# Reshaping a nanobody against a Nitrosomonas helix-turn-helix motif

The target is a helix-turn-helix motif from Nitrosomonas: MEKITDSSGNIFTDLGFNPEQSAIYTLRAELMSNLRKTIRERKWTQEEAAKVLNIGQSRVSDLMRGKWEKFSLDMLITLAIRVGKRIGITVV

The starting nanobody, numbered sequentially along its chain: EVQLVESGGGLVQAGGSLRLSCAASGSTVSENFVGWYRQAPGKQRVVVASIESNGTTMYSNSVKGRFTISRDNAKNTVYLQMNSLKPEDTAVYYCWLITDSGAAYWGQGTQVTVSS

Backbone model:
């Protein structure tokens, strides 16, 4: 049995997702990671984060547990803007 | 430790059906991103179907309308119902799981052979 751990590589490509799906899933995971880091740096409780993000506290719990697949790309962008982040896109 | 065990493969005539099962331990299928890929001899891995923790499913174009991914949370098991099988579906099928930390796991695979 071969296992792939989080290596900062593109695990979605390694599993055989096509390039467009791999890119979308990678962006969702990266935005989630940034949001979790931001909440930790701001030292918000989950209740405080819920108010800033304008979402339910159970959704903050999902966010802090890294359940990125429970959040659409649209939602993750929205949450990032609510915490004061700017979203830039680089197309290479 | 996450472990995945596939079963249900076999030899089937074209037009037939098979249901693959993937029993998971060490992680829950309902809380993670799970799916199936296949690999035919000499070819690259191709995702066949996936289901996100929120229930969102994805299918490759080659299997849409013929295959259905599902899960049984009580049994911690993922299924792939394969209908209208074609010789082109012949491959080793692997169940995979991606945790929220980004680690990916897959099992030993189960052979599916579709004869004309």
């Amino acid at each position: 049995m071969e296992k792939i751990t989080d290596s900062s590589g593109n695990i979605f490509t390694d599993l055989g997702f096509n390039p467009e799906q791999s890119a979308i899933y990678t962006l969702r995971a990266e935005l989630m990671s940034n949001l979790r880091k931001t909440i930790r740096e701001r030292k918000w409780t989950q209740e405080e984060a819920a108010k800033v993000l304008n979402i339910g506290q159970s959704r903050v719990s999902d966010l802090m547990r890294g359940k990125w697949e429970k959040f659409s790309l649209d939602m993750l962008i929205t949450l990032a803007i609510r915490v004061g982040k700017r979203i830039g896109i680089t197309v290479v | 430790e996450v472990q995945l065990v596939e079963s249900g493969g076999g030899l089937v005539q074209a037009g037939g059906s098979l249901r693959l099962s993937c029993a998971a331990s060490g992680s829950t299928v309902s809380e993670n991103f799970v799916g199936w890929y296949r690999q035919a001899p000499g070819k690259q891995r191709v995702v066949v179907a996936s289901i996100e923790s929120n229930g969102t499913t994805m299918y490759s174009n080659s299997v849409k309308g013929r295959f259905t991914i599902s899960r049984d949370n009580a049994k911690n098991t993922v299924y792939l119902q394969m209908n209208s099988l074609k010789p082109e579906d012949t491959a080793v099928y692997y169940c995979w799981l991606i945790t929220d930390s980004g680690a990916a796991y897959w099992g030993q695979g189960t052979q599916v052979t579709v004869s004309s």

All structures and binding effects here are computed, not measured.

## Round 1: E31R + G102Y + A104K

What do two positive charges and a tyrosine do in the binder's CDR1 and CDR3 loops? Predicted affinity stays about the same. Neither design can be placed reliably on the target, and the starting sequence remains the current lead.

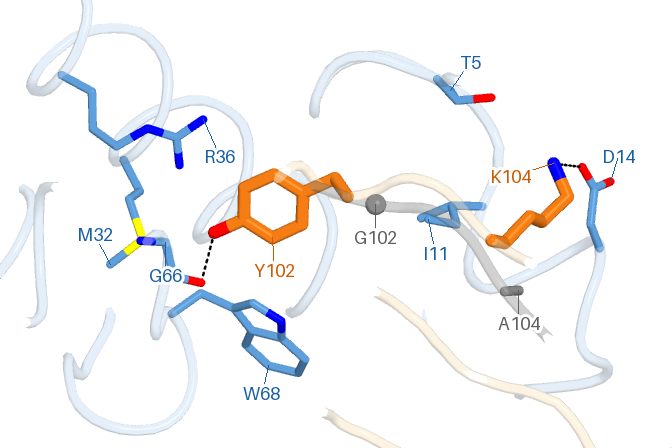
G102Y + A104K with target residues including I11, D14 and W68 (old side chains gray, new orange, target blue). Throughout, dashed lines are the polar contacts of just the one model drawn; the text counts only contacts that most of the models share.

## Round 2: F33Y

Does adding a hydroxyl to this CDR1 ring matter? The variant is predicted to bind more weakly. With no dependable binding geometry before or after, contacts cannot say why.

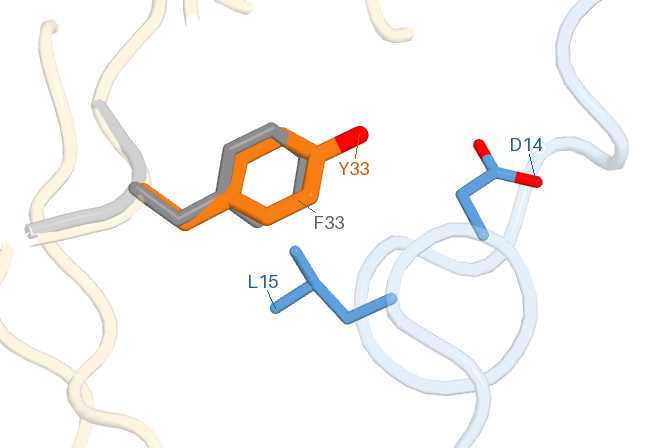
F33Y with target D14 and L15, the old binder overlaid on the new pose.

## Round 3: N54L + M58Y

How do leucine and tyrosine fare in CDR2? Computed binding goes up, making this the current lead. A well-defined complex emerges, with L54 against target K70 and Y58 against target Q21. Both may cover the carbon stems of these polar side chains, though neither replacement can be credited alone.

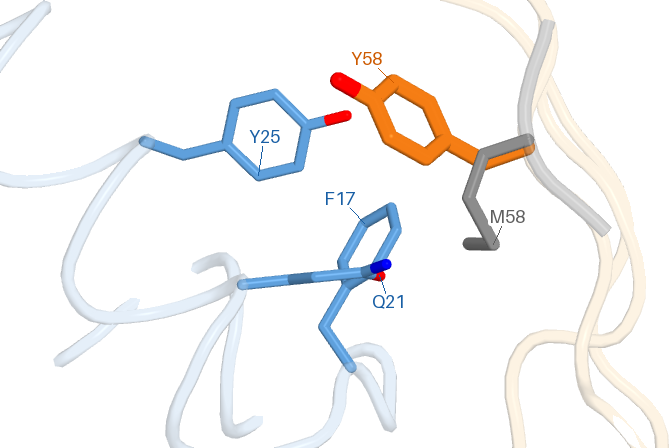
M58Y with target F17, Q21 and Y25.

## Round 4: S50R + E52I + G102S

What if CDR2 becomes more positive and CDR3 gains a serine? Predicted affinity is lower, and the binder's placement becomes uncertain. S50 and G102 only graze the target in the current lead, but E52 hydrogen-bonds to target Y25 and forms a salt bridge with target R28. Isoleucine can do neither, which may contribute.

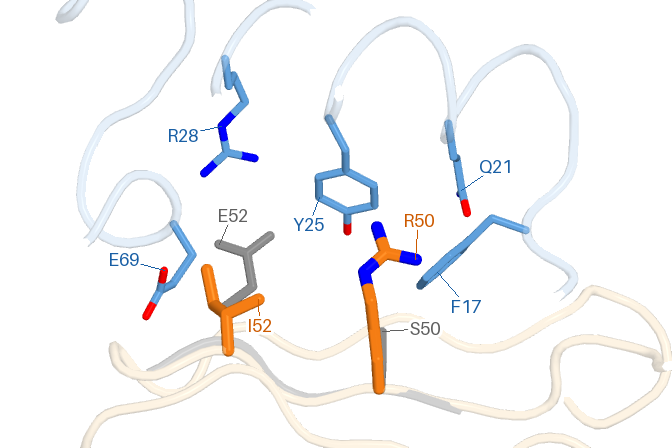
E52I + S50R overlaid on the earlier pose, with target F17, Y25 and R28.

## Round 5: F33Y

How does this CDR1 tyrosine behave alongside L54 and Y58? Again it is expected to hurt, and the complex loses definition. F33 nestles among target F12, F17, Y25 and W68, an aromatic cluster that may lack room or a partner for an added hydroxyl.

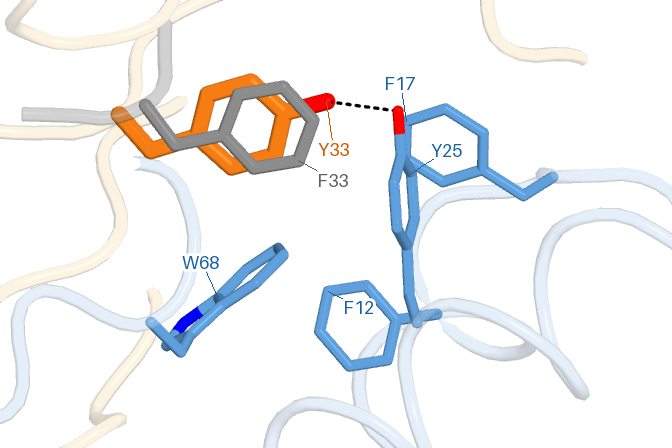
F33Y with target F12, F17, Y25 and W68.

## Round 6: F33M + L54D

What about methionine in CDR1 with aspartate in CDR2? Computed binding goes down, leaving no reliable arrangement. The pair removes both the ring in the target's aromatic cluster and the leucine against target K70, so either loss could matter.

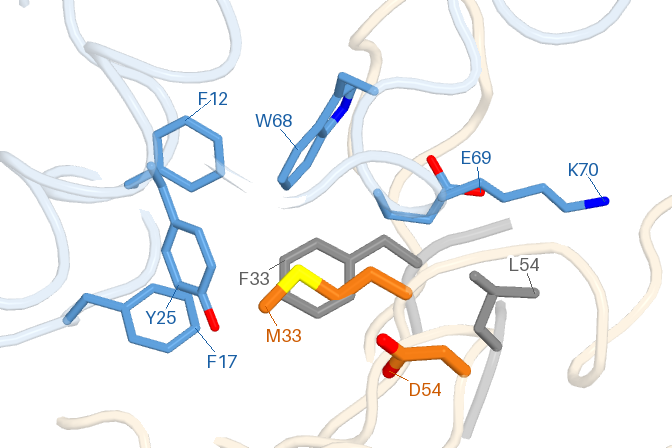
F33M + L54D with target F12, F17, Y25, W68 and K70.

## Round 7: L54F

Does a larger hydrophobic residue in CDR2 change things? Predicted affinity is essentially unchanged, so leucine stays. Phenylalanine reaches target E69 and F71 as well as K70. Losses elsewhere may offset this, including hydrogen bonds from binder E31 to target K67 and binder R45 to target D14.

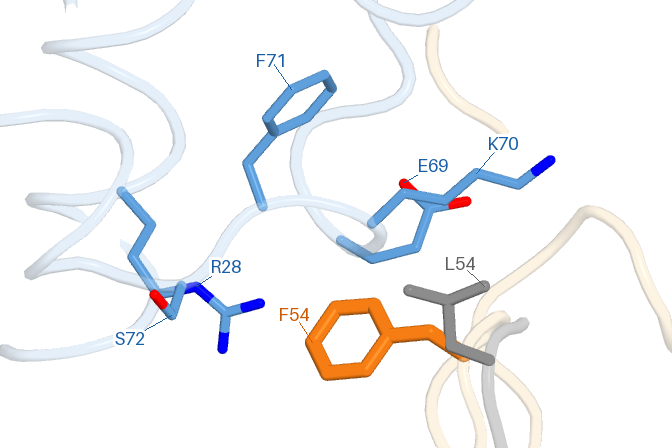
L54F with target E69, K70 and F71.

## Round 8: L54D

What does aspartate do here alone? The design is predicted to bind more weakly, with no settled orientation. An acid might seem a natural partner for target K70, but leucine and phenylalanine both fare better, suggesting that this spot rewards nonpolar contact.

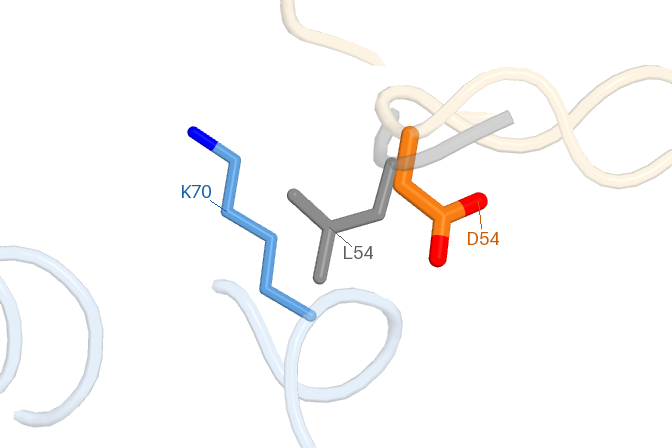
L54D with target K70.

## Round 9: S53Y + L54D + D100Q

And if that aspartate comes with a neighboring tyrosine and a CDR3 glutamine? Computed binding falls, and the geometry is unresolved. The replacements remove the serine that hydrogen-bonds to target E69 and alter the residues touching target K70 and K67. L54D hurts by itself, so the others' effects are unclear.

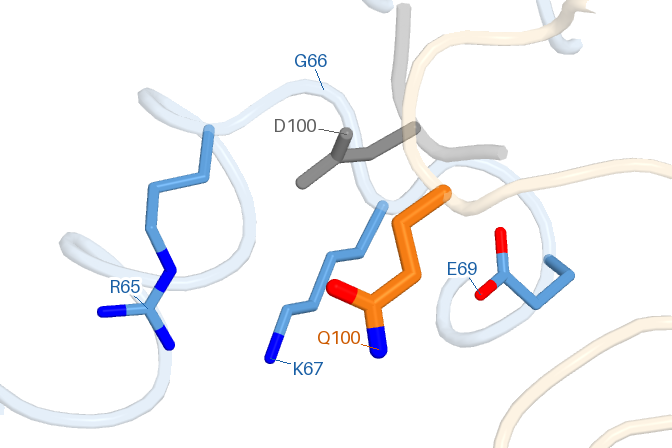
D100Q with target R65, G66, K67 and E69.

## Round 10: F33Q + S50H

How do glutamine in CDR1 and histidine in CDR2 fare? Predicted affinity is far lower, with no trustworthy complex. A polar amide may suit the aromatic cluster around F33 poorly, and histidine may crowd the spot where S50 brushes target F17.

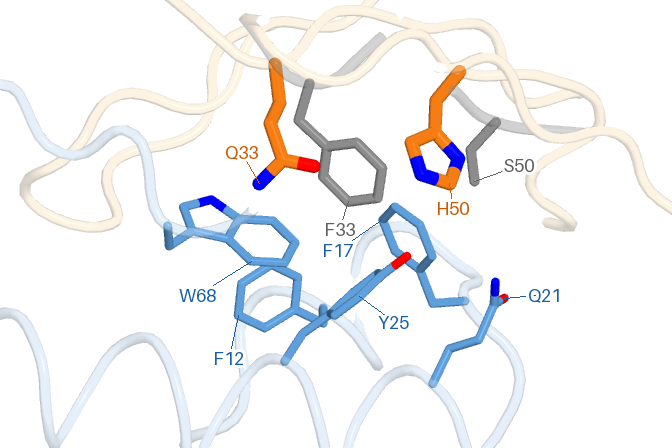
F33Q + S50H with target F12, F17, Y25 and W68.

## Round 11: Y58P

What happens when proline replaces this CDR2 tyrosine? Computed binding holds about level, and Y58 is kept. Proline gives up the contact with target Q21, while neighboring contacts shift both ways. The tyrosine appears dispensable.

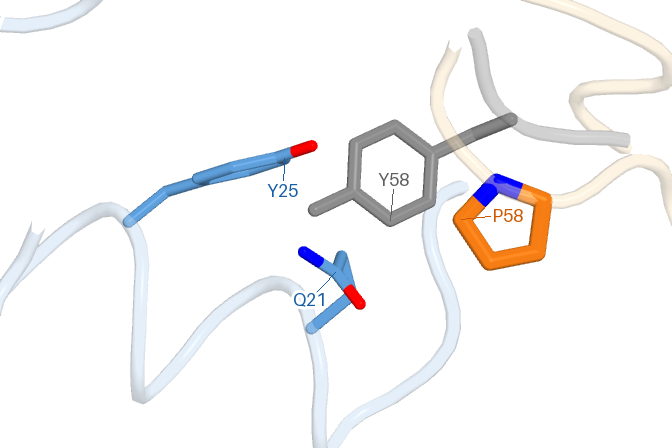
Y58P with target Q21 and Y25.

## Round 12: D100P + G102L + A104V

What does a more hydrophobic CDR3 do? It is predicted to bind more tightly, and all three replacements join the current lead. Where G102 barely reaches target I11, L102 rests against I11, A29 and W68. P100 adds target G66 to the existing K67 contact, and V104, like alanine, meets target I11. Burying more nonpolar surface plausibly outweighs a lost backbone hydrogen bond from binder E31, though the individual contributions are unknown.

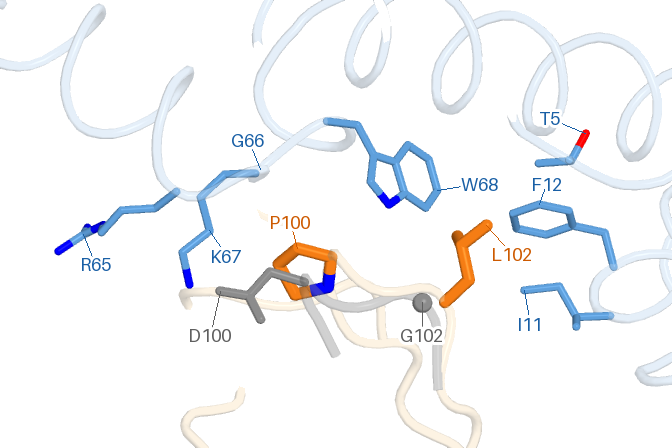
D100P + G102L with target I11, G66, K67 and W68.

## Round 13: S50F + Y58F + I98S

What about two phenylalanines in CDR2 and a serine in CDR3? Computed binding drops sharply, and no clear binding mode remains. Serine cannot match I98's hydrophobic reach across target I11, F12 and L15. The CDR2 replacements, both beside target F17, may also contribute.

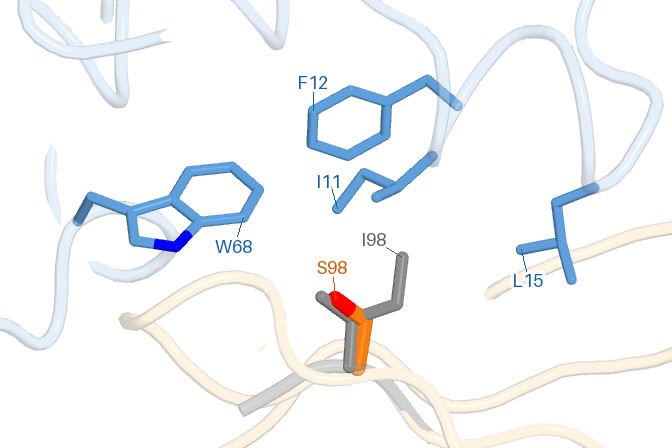
I98S overlaid on the earlier pose, with target I11, F12, L15 and W68.

## Round 14: F33L

How does leucine compare with the CDR1 ring? Predicted affinity is higher, and L33 is carried forward. Of the target's aromatic cluster, leucine touches only Y25, while binder V104 gains contact with target I4. The contacts do not readily explain the gain, but a smaller, still nonpolar side chain may let the interface settle differently.

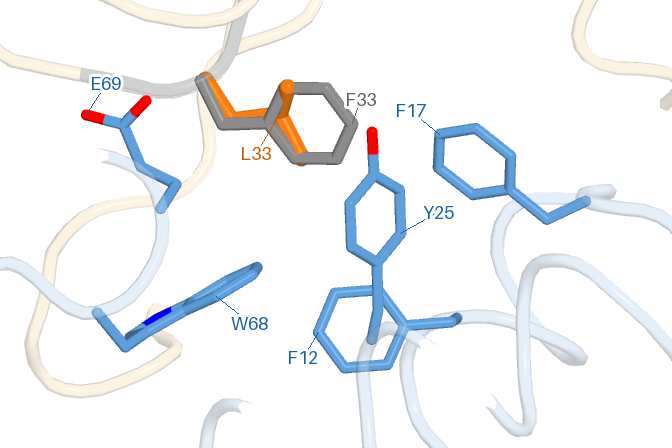
F33L with target F12, F17, Y25 and W68.

## Round 15: E31D

Does shortening this CDR1 acid matter? Predicted binding barely moves, so E31 stays. Glutamate forms salt bridges with target K67 and K70, whereas aspartate reaches only K67. The bridge to K70 seems to add little.

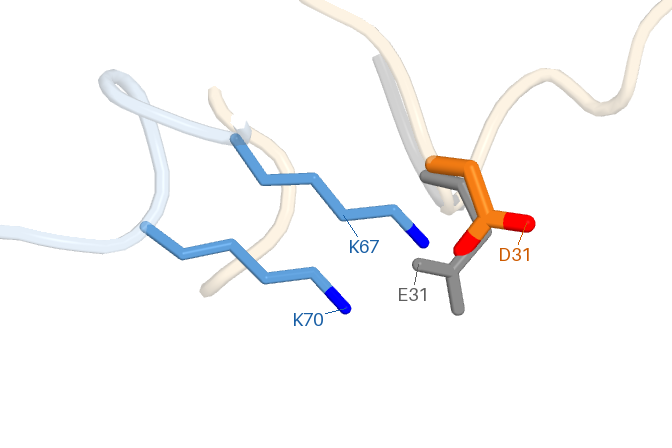
E31D with target K67 and K70.

## Round 16: I98K

What does lysine do at this CDR3 position? It is expected to hurt badly, and the binder's position becomes uncertain. I98 lies on target I11, F12 and L15, where a charged group would probably shed water without finding a compensating partner.

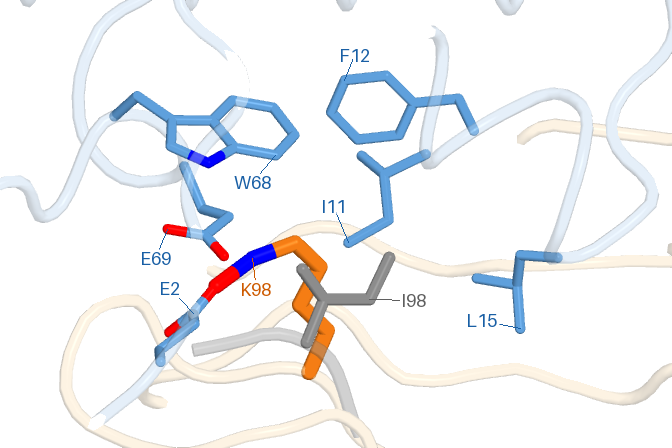
I98K with target I11, F12, L15 and W68.

## Round 17: E31K + S53G

What follows from reversing a CDR1 charge and trimming a CDR2 serine? The variant is predicted to bind more weakly. The salt bridges to target K67 and K70 disappear, as do S53's hydrogen bonds to target E69, which both new residues merely skim. Either loss could be responsible.

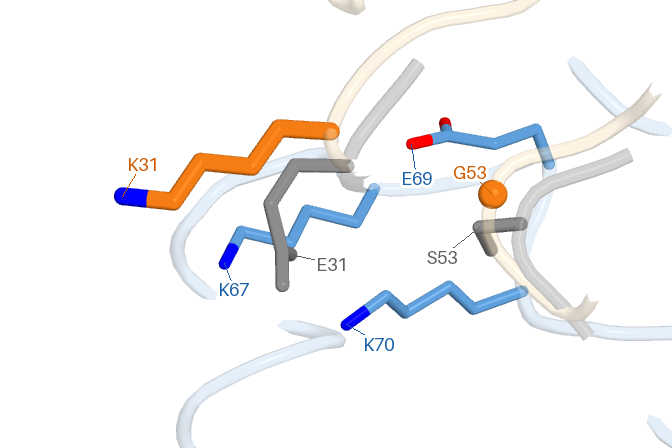
E31K + S53G with target K67, E69 and K70.

## Round 18: S50N

How does asparagine compare with serine in CDR2? Computed binding rises, and this becomes the current lead. N50 keeps the contact with target F17 and adds a hydrogen bond to target Y25, probably thanks to its longer reach. Binder P100 also trades its contact with target G66 for a backbone hydrogen bond to target W68.

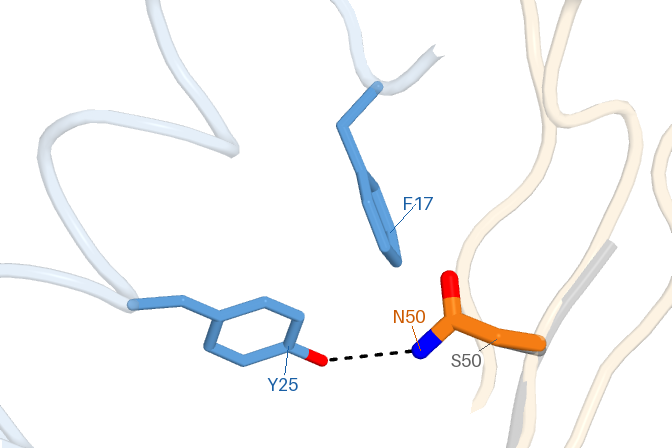
S50N with target F17 and Y25.

## What this target wants

The best design combines F33L + S50N + N54L + M58Y + D100P + G102L + A104V and is predicted to bind far more tightly than the start: EVQLVESGGGLVQAGGSLRLSCAASGSTVSENLVGWYRQAPGKQRVVVANIESLGTTYYSNSVKGRFTISRDNAKNTVYLQMNSLKPEDTAVYYCWLITPSLAVYWGQGTQVTVSS

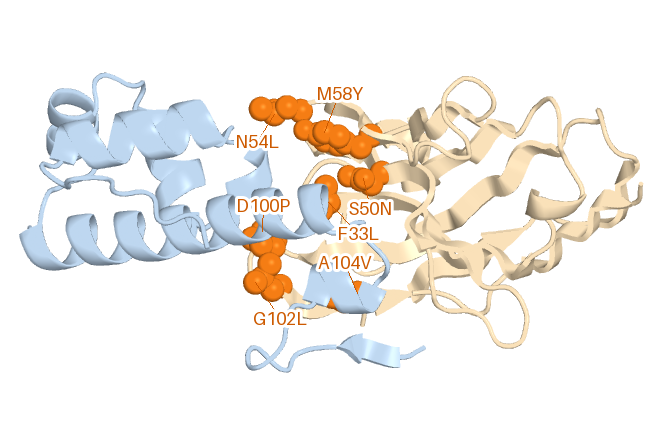
The final complex, with the target pale blue, the binder pale orange and changed side chains as orange spheres.

The predictions favor hydrophobic coverage of target I11, F12, L15, F17 and W68. Binder W96, I98, L102 and V104 supply it, supported by framework Y37 and V47, with P100 alongside on target K67. They also favor nonpolar side chains at binder positions 33 and 54: leucine does best at 33, while leucine and phenylalanine are comparable at 54.

Around that core, the models favor matched polar partners: an acid at binder 31 for target K67, N50 and E52 for target Y25, E52 again for target R28, and S53 for target E69. Support for E31, E52 and S53 rests largely on contacts and combined replacements. Binder position 58 looks more forgiving.

The clearest things to avoid, by these predictions, are lysine at binder 98, aspartate at 54 and tyrosine at 33. Bulky residues at 50 are also suspect, though they appear only alongside other replacements.